Variants of a minibinder against a FAS1 domain-containing protein

The surface this binder covers, on a FAS1 domain-containing protein from Actinomycetes, is a broad patch of leucine-rich helices and short strands, with polar and charged residues scattered among them. The binder has 86 residues and lays two helices across it.

Target sequence: MAQDPVATAASNNPLLSTLVTAVKQAGLVDTLNSAQNITVFAPTNDAFAKIPKADLDALLADKAKLTKVLTYHVTPERLAPDALAGTHKTLEGGDLTVTGTTPDFTVNGNSKVLCGNVRTANATVYIVDTVLMPAS

Starting binder sequence: SNYDKQLYYNYMFAYFINAIIQILLDREIKRLEKKIKNGEGGDIDKKKKELKKLKRARKMFEKMFDKDFEDMRKLMKKMKEKEKNQ

Folding the sequences together gives this model.
Amino acid sequence: MAQDPVATAASNNPLLSTLVTAVKQAGLVDTLNSAQNITVFAPTNDAFAKIPKADLDALLADKAKLTKVLTYHVTPERLAPDALAGTHKTLEGGDLTVTGTTPDFTVNGNSKVLCGNVRTANATVYIVDTVLMPAS
Amino acid sequence: SNYDKQLYYNYMFAYFINAIIQILLDREIKRLEKKIKNGEGGDIDKKKKELKKLKRARKMFEKMFDKDFEDMRKLMKKMKEKEKNQ
Repeated sequence: MAQDPVATAASNNPLLSTLVTAVKQAGLVDTLNSAQNITVFAPTNDAFAKIPKADLDALLADKAKLTKVLTYHVTPERLAPDALAGTHKTLEGGDLTVTGTTPDFTVNGNSKVLCGNVRTANATVYIVDTVLMPAS
Repeated sequence: SNYDKQLYYNYMFAYFINAIIQILLDREIKRLEKKIKNGEGGDIDKKKKELKKLKRARKMFEKMFDKDFEDMRKLMKKMKEKEKNQ
């Protein structure tokens, strides 16, 4: 992968820089690195832009609902590409279903994996083109 | 404007990263609490000190998340007002 869109977006985001600094100053780098690997389905900026207006309005009215959507993007285990297809329970509690084979995966039938198996600190990251929404 | 849209995307991505940090801290807090309860591992006092550190950090990230959420709500209100004026 010649460019990592997540890393590029992070380098241009002062709010993310603040989060990284807070992690370092709180002494959490080693603690977070020692946690078991997770898998993160990270939406692109364009994916966030595609959220229907009604869904966005609902998320902005309800922090708990926004949190459920965000935690739906995380599974509690590392999923390498050869284990990615299938149904996986998320930290939100609901399941997500991955179909396809390397390099062409789709999540929940509507979110394409653009780029995958990107390792960050203690996470394996798959970049998706559409925000994942849990069932109700 | 394009600047307002970029700022909105920056907040959404920062929420996502902050939520992940909170999840990782919650998992580590739970594991450490289980070890203390079961008497597992070595120095229990050291584990209790680490637990207090993790819980304080967890609250800090939650407060940052809450502030960014409120800032995003204000930004979206401003963007809706601009749409009505066109």

All the structures and outcomes here are computed predictions, and none comes from an experiment.

1. The first edit is binder Met12 to Glu, in helix 1, where the methionine rests against target Phe48. The way I see it, this is a predicted loss for binding, and the starting design remains the running best. The variant cannot be placed reliably on the target, but I suspect the cost lies in pushing a carboxylate against a nonpolar surface.

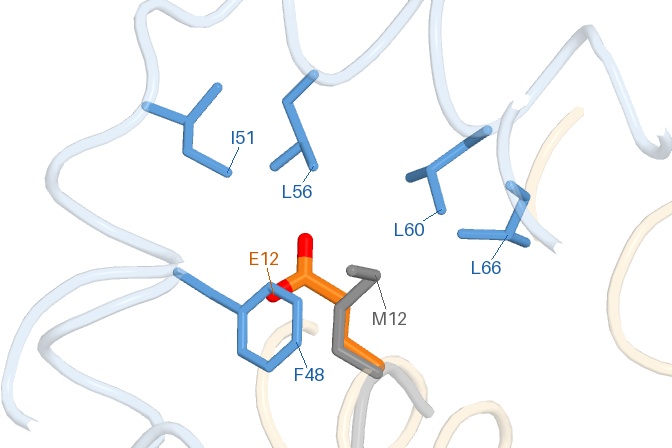
Met12 to Glu near target Phe48, Leu56 and Leu66, with the old side chain gray, the new one orange and target residues blue. Here and below, any dashes link polar atoms that lie close in one sampled model; the text counts only contacts that most of the models share.

2. Binder Leu25 to Trp replaces a helix 1 residue that touches target Leu28 and Leu32. The computed effect on binding is detrimental, so the leucine stays. There is no trustworthy arrangement to inspect, though an indole may simply be too bulky for this spot.

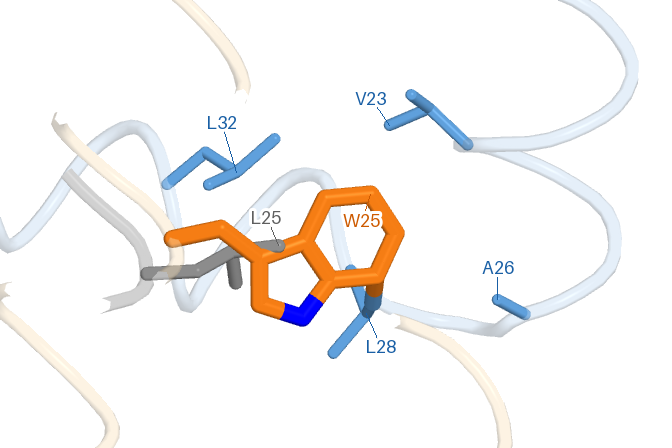
Leu25 to Trp, with target Val23, Ala26, Leu28 and Leu32.

3. Binder Asn18 to Leu alters a helix 1 contact with target Leu19. As a result, predicted affinity is lost, and the edit is dropped. Pairing two leucines looks reasonable on paper, but the modelled complex is uncertain and offers no contacts to explain the result.

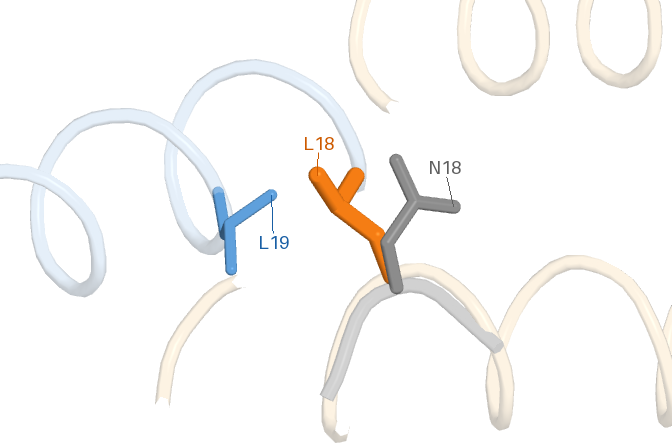
Asn18 to Leu beside target Leu19.

4. Binder Arg31 to Lys lies farther along helix 1, where the arginine only grazes target Gln36. I read this as a non-event for predicted binding, and the running best is unchanged. The lysine finds no lasting partner, while binder Glu28 picks up target Ala35. The position seems too peripheral for so mild a swap to matter.

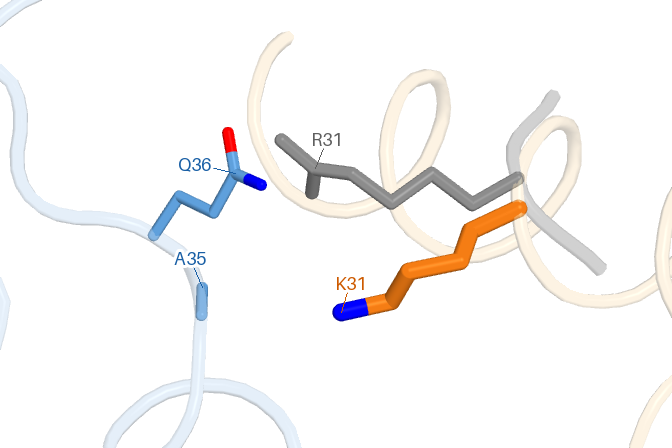
Arg31 to Lys near target Ala35 and Gln36.

5. Binder Asp66 to Glu lengthens a helix 2 side chain that forms a salt bridge with target Lys63. The effect on modelled binding is neutral, and the aspartate stays. Glutamate makes the same bridge, presumably because the flexible lysine accommodates the extra methylene.

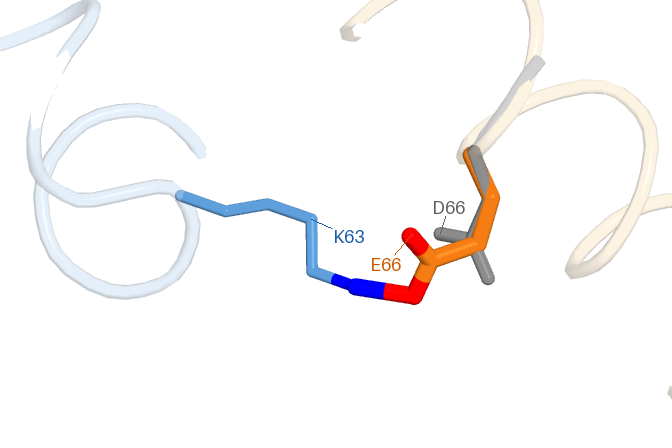
Asp66 to Glu opposite target Lys63.

6. Binder Met76 to Tyr changes a helix 2 residue that leans on target Leu60. With this edit, predicted affinity is gained, and the variant becomes the running best. The tyrosine lies across target Leu56, Asp57 and Leu60 and hydrogen bonds to Asp57, while binder Tyr15 gains contact with target Leu70. A ring tipped with a hydroxyl probably suits this mixed surface, covering the leucines while offering the acid a partner.

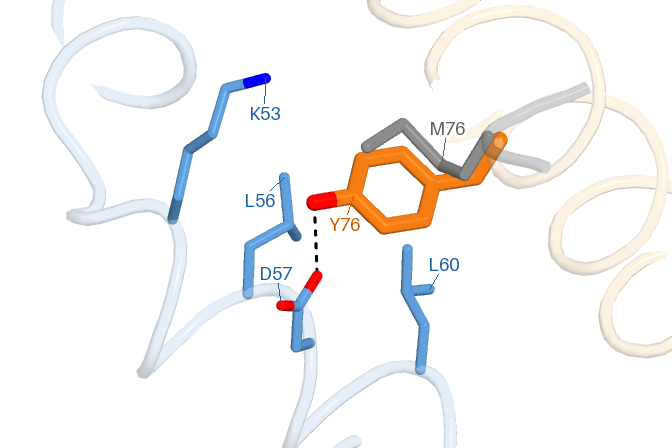
Met76 to Tyr, with target Lys53, Leu56, Asp57 and Leu60.

7. Binder Ala19 to Leu sits in the middle of helix 1, where the alanine meets target Leu70. To my eye, this is a large gain for predicted binding, and it joins Tyr76 in the running best. The leucine reaches target Thr67 as well as Leu70. Elsewhere, binder Met12, Leu24 and Arg27 gain target Leu66, Asn122 and Ile38 respectively, though binder Ile23 loses target Thr71. The larger side chain likely fills space that a methyl group leaves empty.

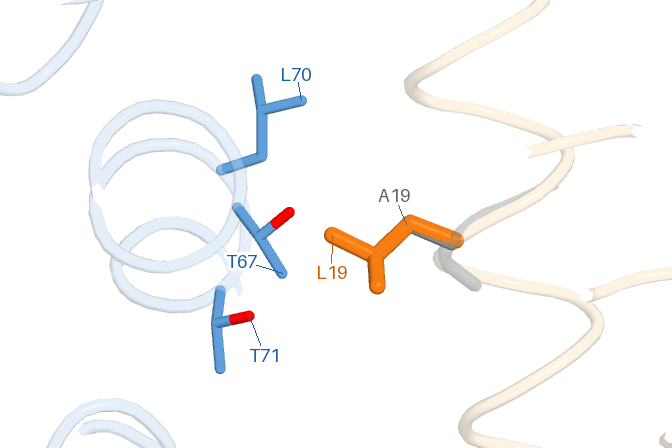
Ala19 to Leu alongside target Thr67, Leu70 and Thr71.

8. Binder Arg73 to Met replaces a helix 2 residue that, in the running best, hydrogen bonds to the backbone of target Leu60. The predicted effect on binding is strongly detrimental, so the arginine is kept. Methionine only brushes Leu60, and binder Phe69 and Met72 both lose contact with it, although binder Tyr9 gains target Phe48 and binder Phe65 gains target Lys63. I infer that a long, positively charged side chain helps seat this stretch of helix.

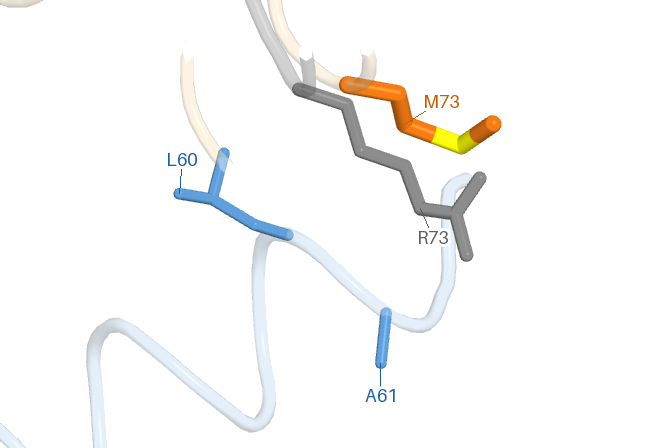
Arg73 to Met near target Leu60 and Ala61.

9. Binder Met12 to Phe revisits a methionine that now touches target Phe48 and Leu66. As a result of the swap, computed affinity falls, and the running best stands. The ring keeps both partners and adds target Leu56, and binder Tyr9 reaches target Phe48, so the contacts alone do not explain the loss. Perhaps a rigid ring fits less comfortably than a flexible chain.

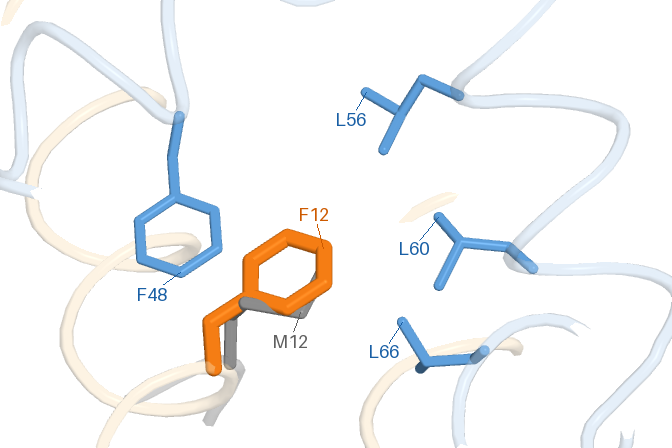
Met12 to Phe among target Phe48, Leu56, Leu60 and Leu66.

10. Binder Glu83 to Asp shortens an acid near the end of helix 2 that pairs with target Lys53. As I see it, this makes no real difference to predicted binding, and it is not carried forward. Aspartate preserves the salt bridge, so either length apparently reaches.

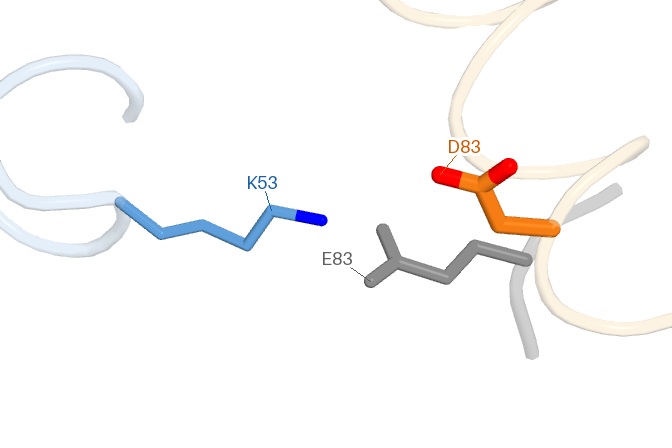
Glu83 to Asp opposite target Lys53.

11. Binder Glu83 to Tyr puts an aromatic ring in place of that same partner of target Lys53. The effect on computed binding is neutral, and the glutamate remains. The salt bridge disappears and the tyrosine makes no persistent contact, which suggests the bridge contributes little.

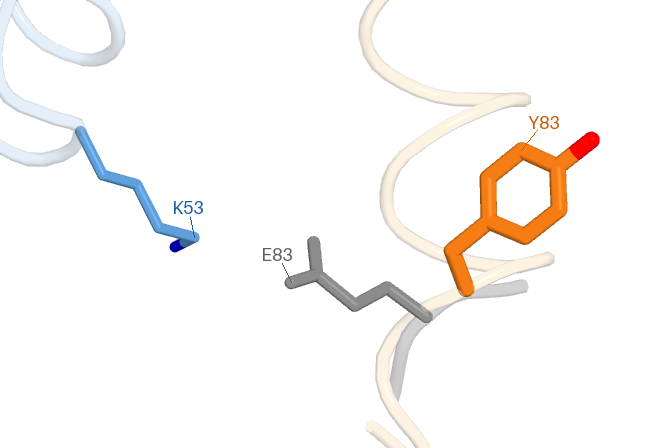
Glu83 to Tyr, shown with target Lys53.

12. Binder Glu83 to Asn exchanges the acid facing target Lys53 for a small amide. Predicted affinity is neither gained nor lost, leaving the running best as it is. Asparagine does not settle against the target either. A likely reading of all the variants here is that water competes well for an ion pair at the rim of the interface.

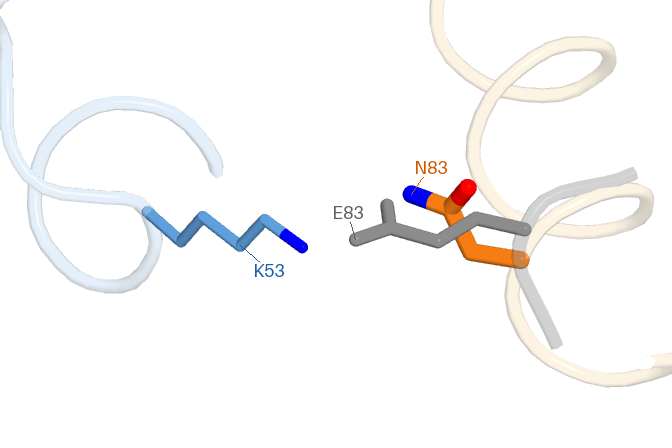
Glu83 to Asn, shown with target Lys53.

13. Binder Tyr8 to Leu comes early in helix 1, where the ring contacts target Leu56 and Leu60. I take this as a gain for predicted binding, and Leu8 enters the running best. The leucine touches only Leu60, while binder Met12 moves from target Leu66 to Leu56. Binder Tyr9 gains target Phe48, and binder Asn10 hydrogen bonds to target Asn45. On helix 2, Met60 and Met64 lose target Ala22 and Leu19 respectively. The smaller side chain may let its neighbours on helix 1 settle more closely.

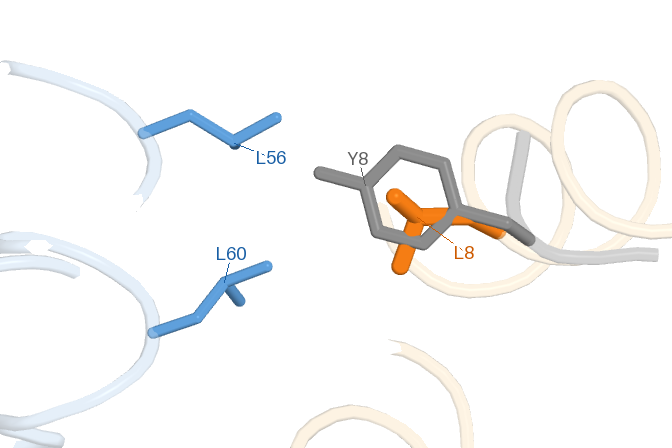
Tyr8 to Leu beside target Leu56 and Leu60.

14. Binder Met12 to Ser shortens the side chain now lying against target Phe48 and Leu56. The modelled effect on binding is severely detrimental, and methionine is retained. Serine still touches Phe48 but no longer reaches Leu56. Binder Asn10 and Tyr15 lose their hydrogen bonds to target Asn45 and Thr67, and binder Phe13 leaves target Phe48, though binder Met64 regains target Leu19. Taken with glutamate and phenylalanine, this suggests a site that needs length, flexibility and nonpolar character together.

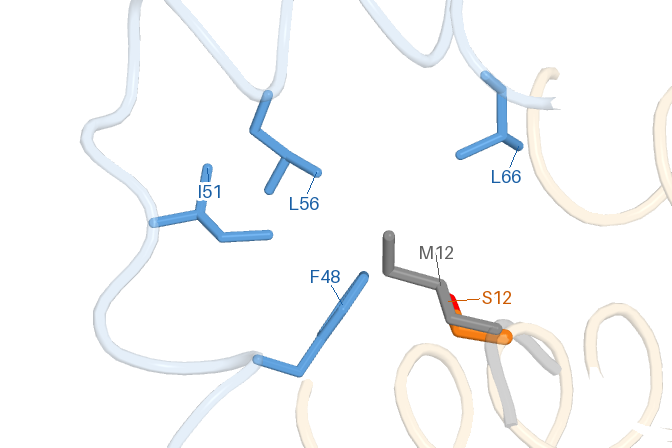
Met12 to Ser among target Phe48, Ile51, Leu56 and Leu66.

15. Binder Arg73 to Lys changes an arginine that by now only skims target Leu60. As a result, expected affinity neither rises nor falls, and the arginine stays. Lysine makes glancing contact with target Leu60 and Ala61. Since lysine is tolerated where methionine is not, charge or polarity may matter more than the earlier backbone hydrogen bond, though the contacts do not show why.

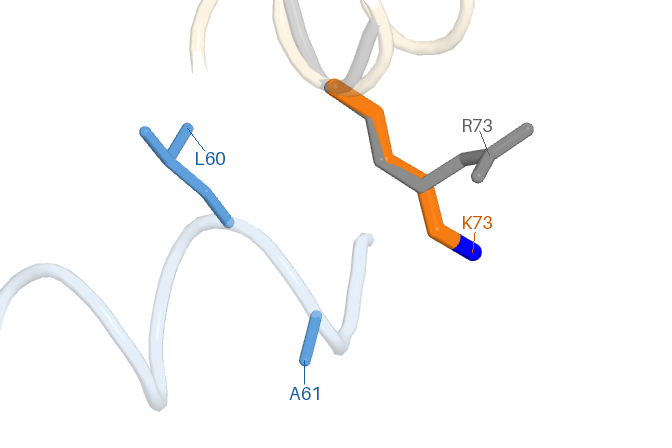
Arg73 to Lys near target Leu60 and Ala61.

16. Binder Phe13 to Gln replaces a helix 1 ring that sits against target Leu16 and Phe48. The way I see it, this is a non-event for predicted binding, and it is not adopted. Glutamine keeps Leu16, gives up Phe48 and hydrogen bonds to target Asn13, while binder Leu19 loses a contact it has by now made with target Thr71. The new polar bond plausibly offsets the lost packing.

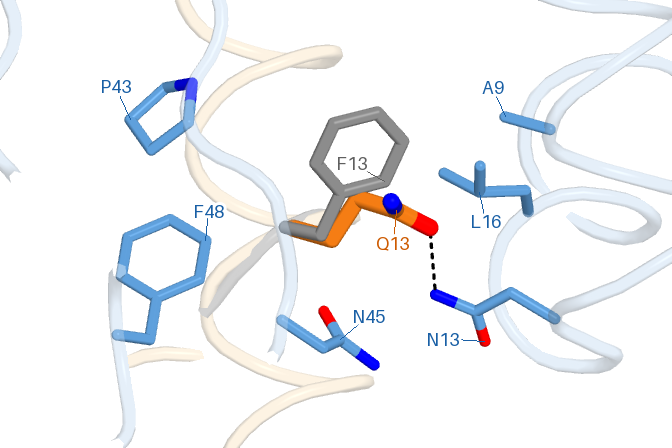
Phe13 to Gln, with target Asn13, Leu16, Pro43 and Phe48.

The best design overall is the one from trial 13, which carries Met76 to Tyr, Ala19 to Leu and Tyr8 to Leu. It is predicted to bind far better than the start, and its interface is modelled with confidence.

Final binder sequence: SNYDKQLLYNYMFAYFINLIIQILLDREIKRLEKKIKNGEGGDIDKKKKELKKLKRARKMFEKMFDKDFEDMRKLYKKMKEKEKNQ

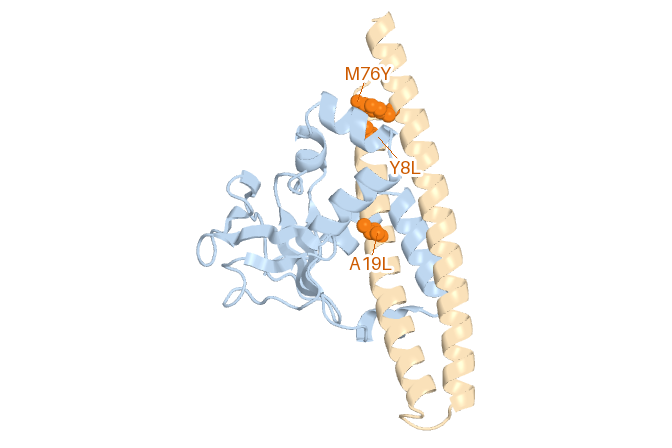
The whole final complex, with the target pale blue, the binder pale orange and the side chains that differ from the start as orange spheres.

The predictions favor a largely nonpolar face on helix 1. Binder Phe16 lies against target Val40, Ala42, Pro43, Leu70 and His73, and on helix 2, Phe61 and Phe69 cover the patches around target Leu28 and Leu66, although no trial tests these rings. Among the binder positions tested, the preference is for leucine over alanine at 19, against target Leu70, and leucine over tyrosine at 8, against target Leu60. Position 12 does best with a flexible methionine beside target Phe48, and position 76 with a tyrosine that both covers leucines and bonds to target Asp57. Position 73 accepts either arginine or lysine.

The substitutions to avoid, on these predictions, are glutamate, serine or phenylalanine at binder position 12, tryptophan at 25, leucine at 18 and methionine at 73, so added bulk or hydrophobicity is no general recipe. There is more freedom in conservative swaps at 31 and 66, in glutamine at 13, and at 83, where predicted binding holds with or without the salt bridge.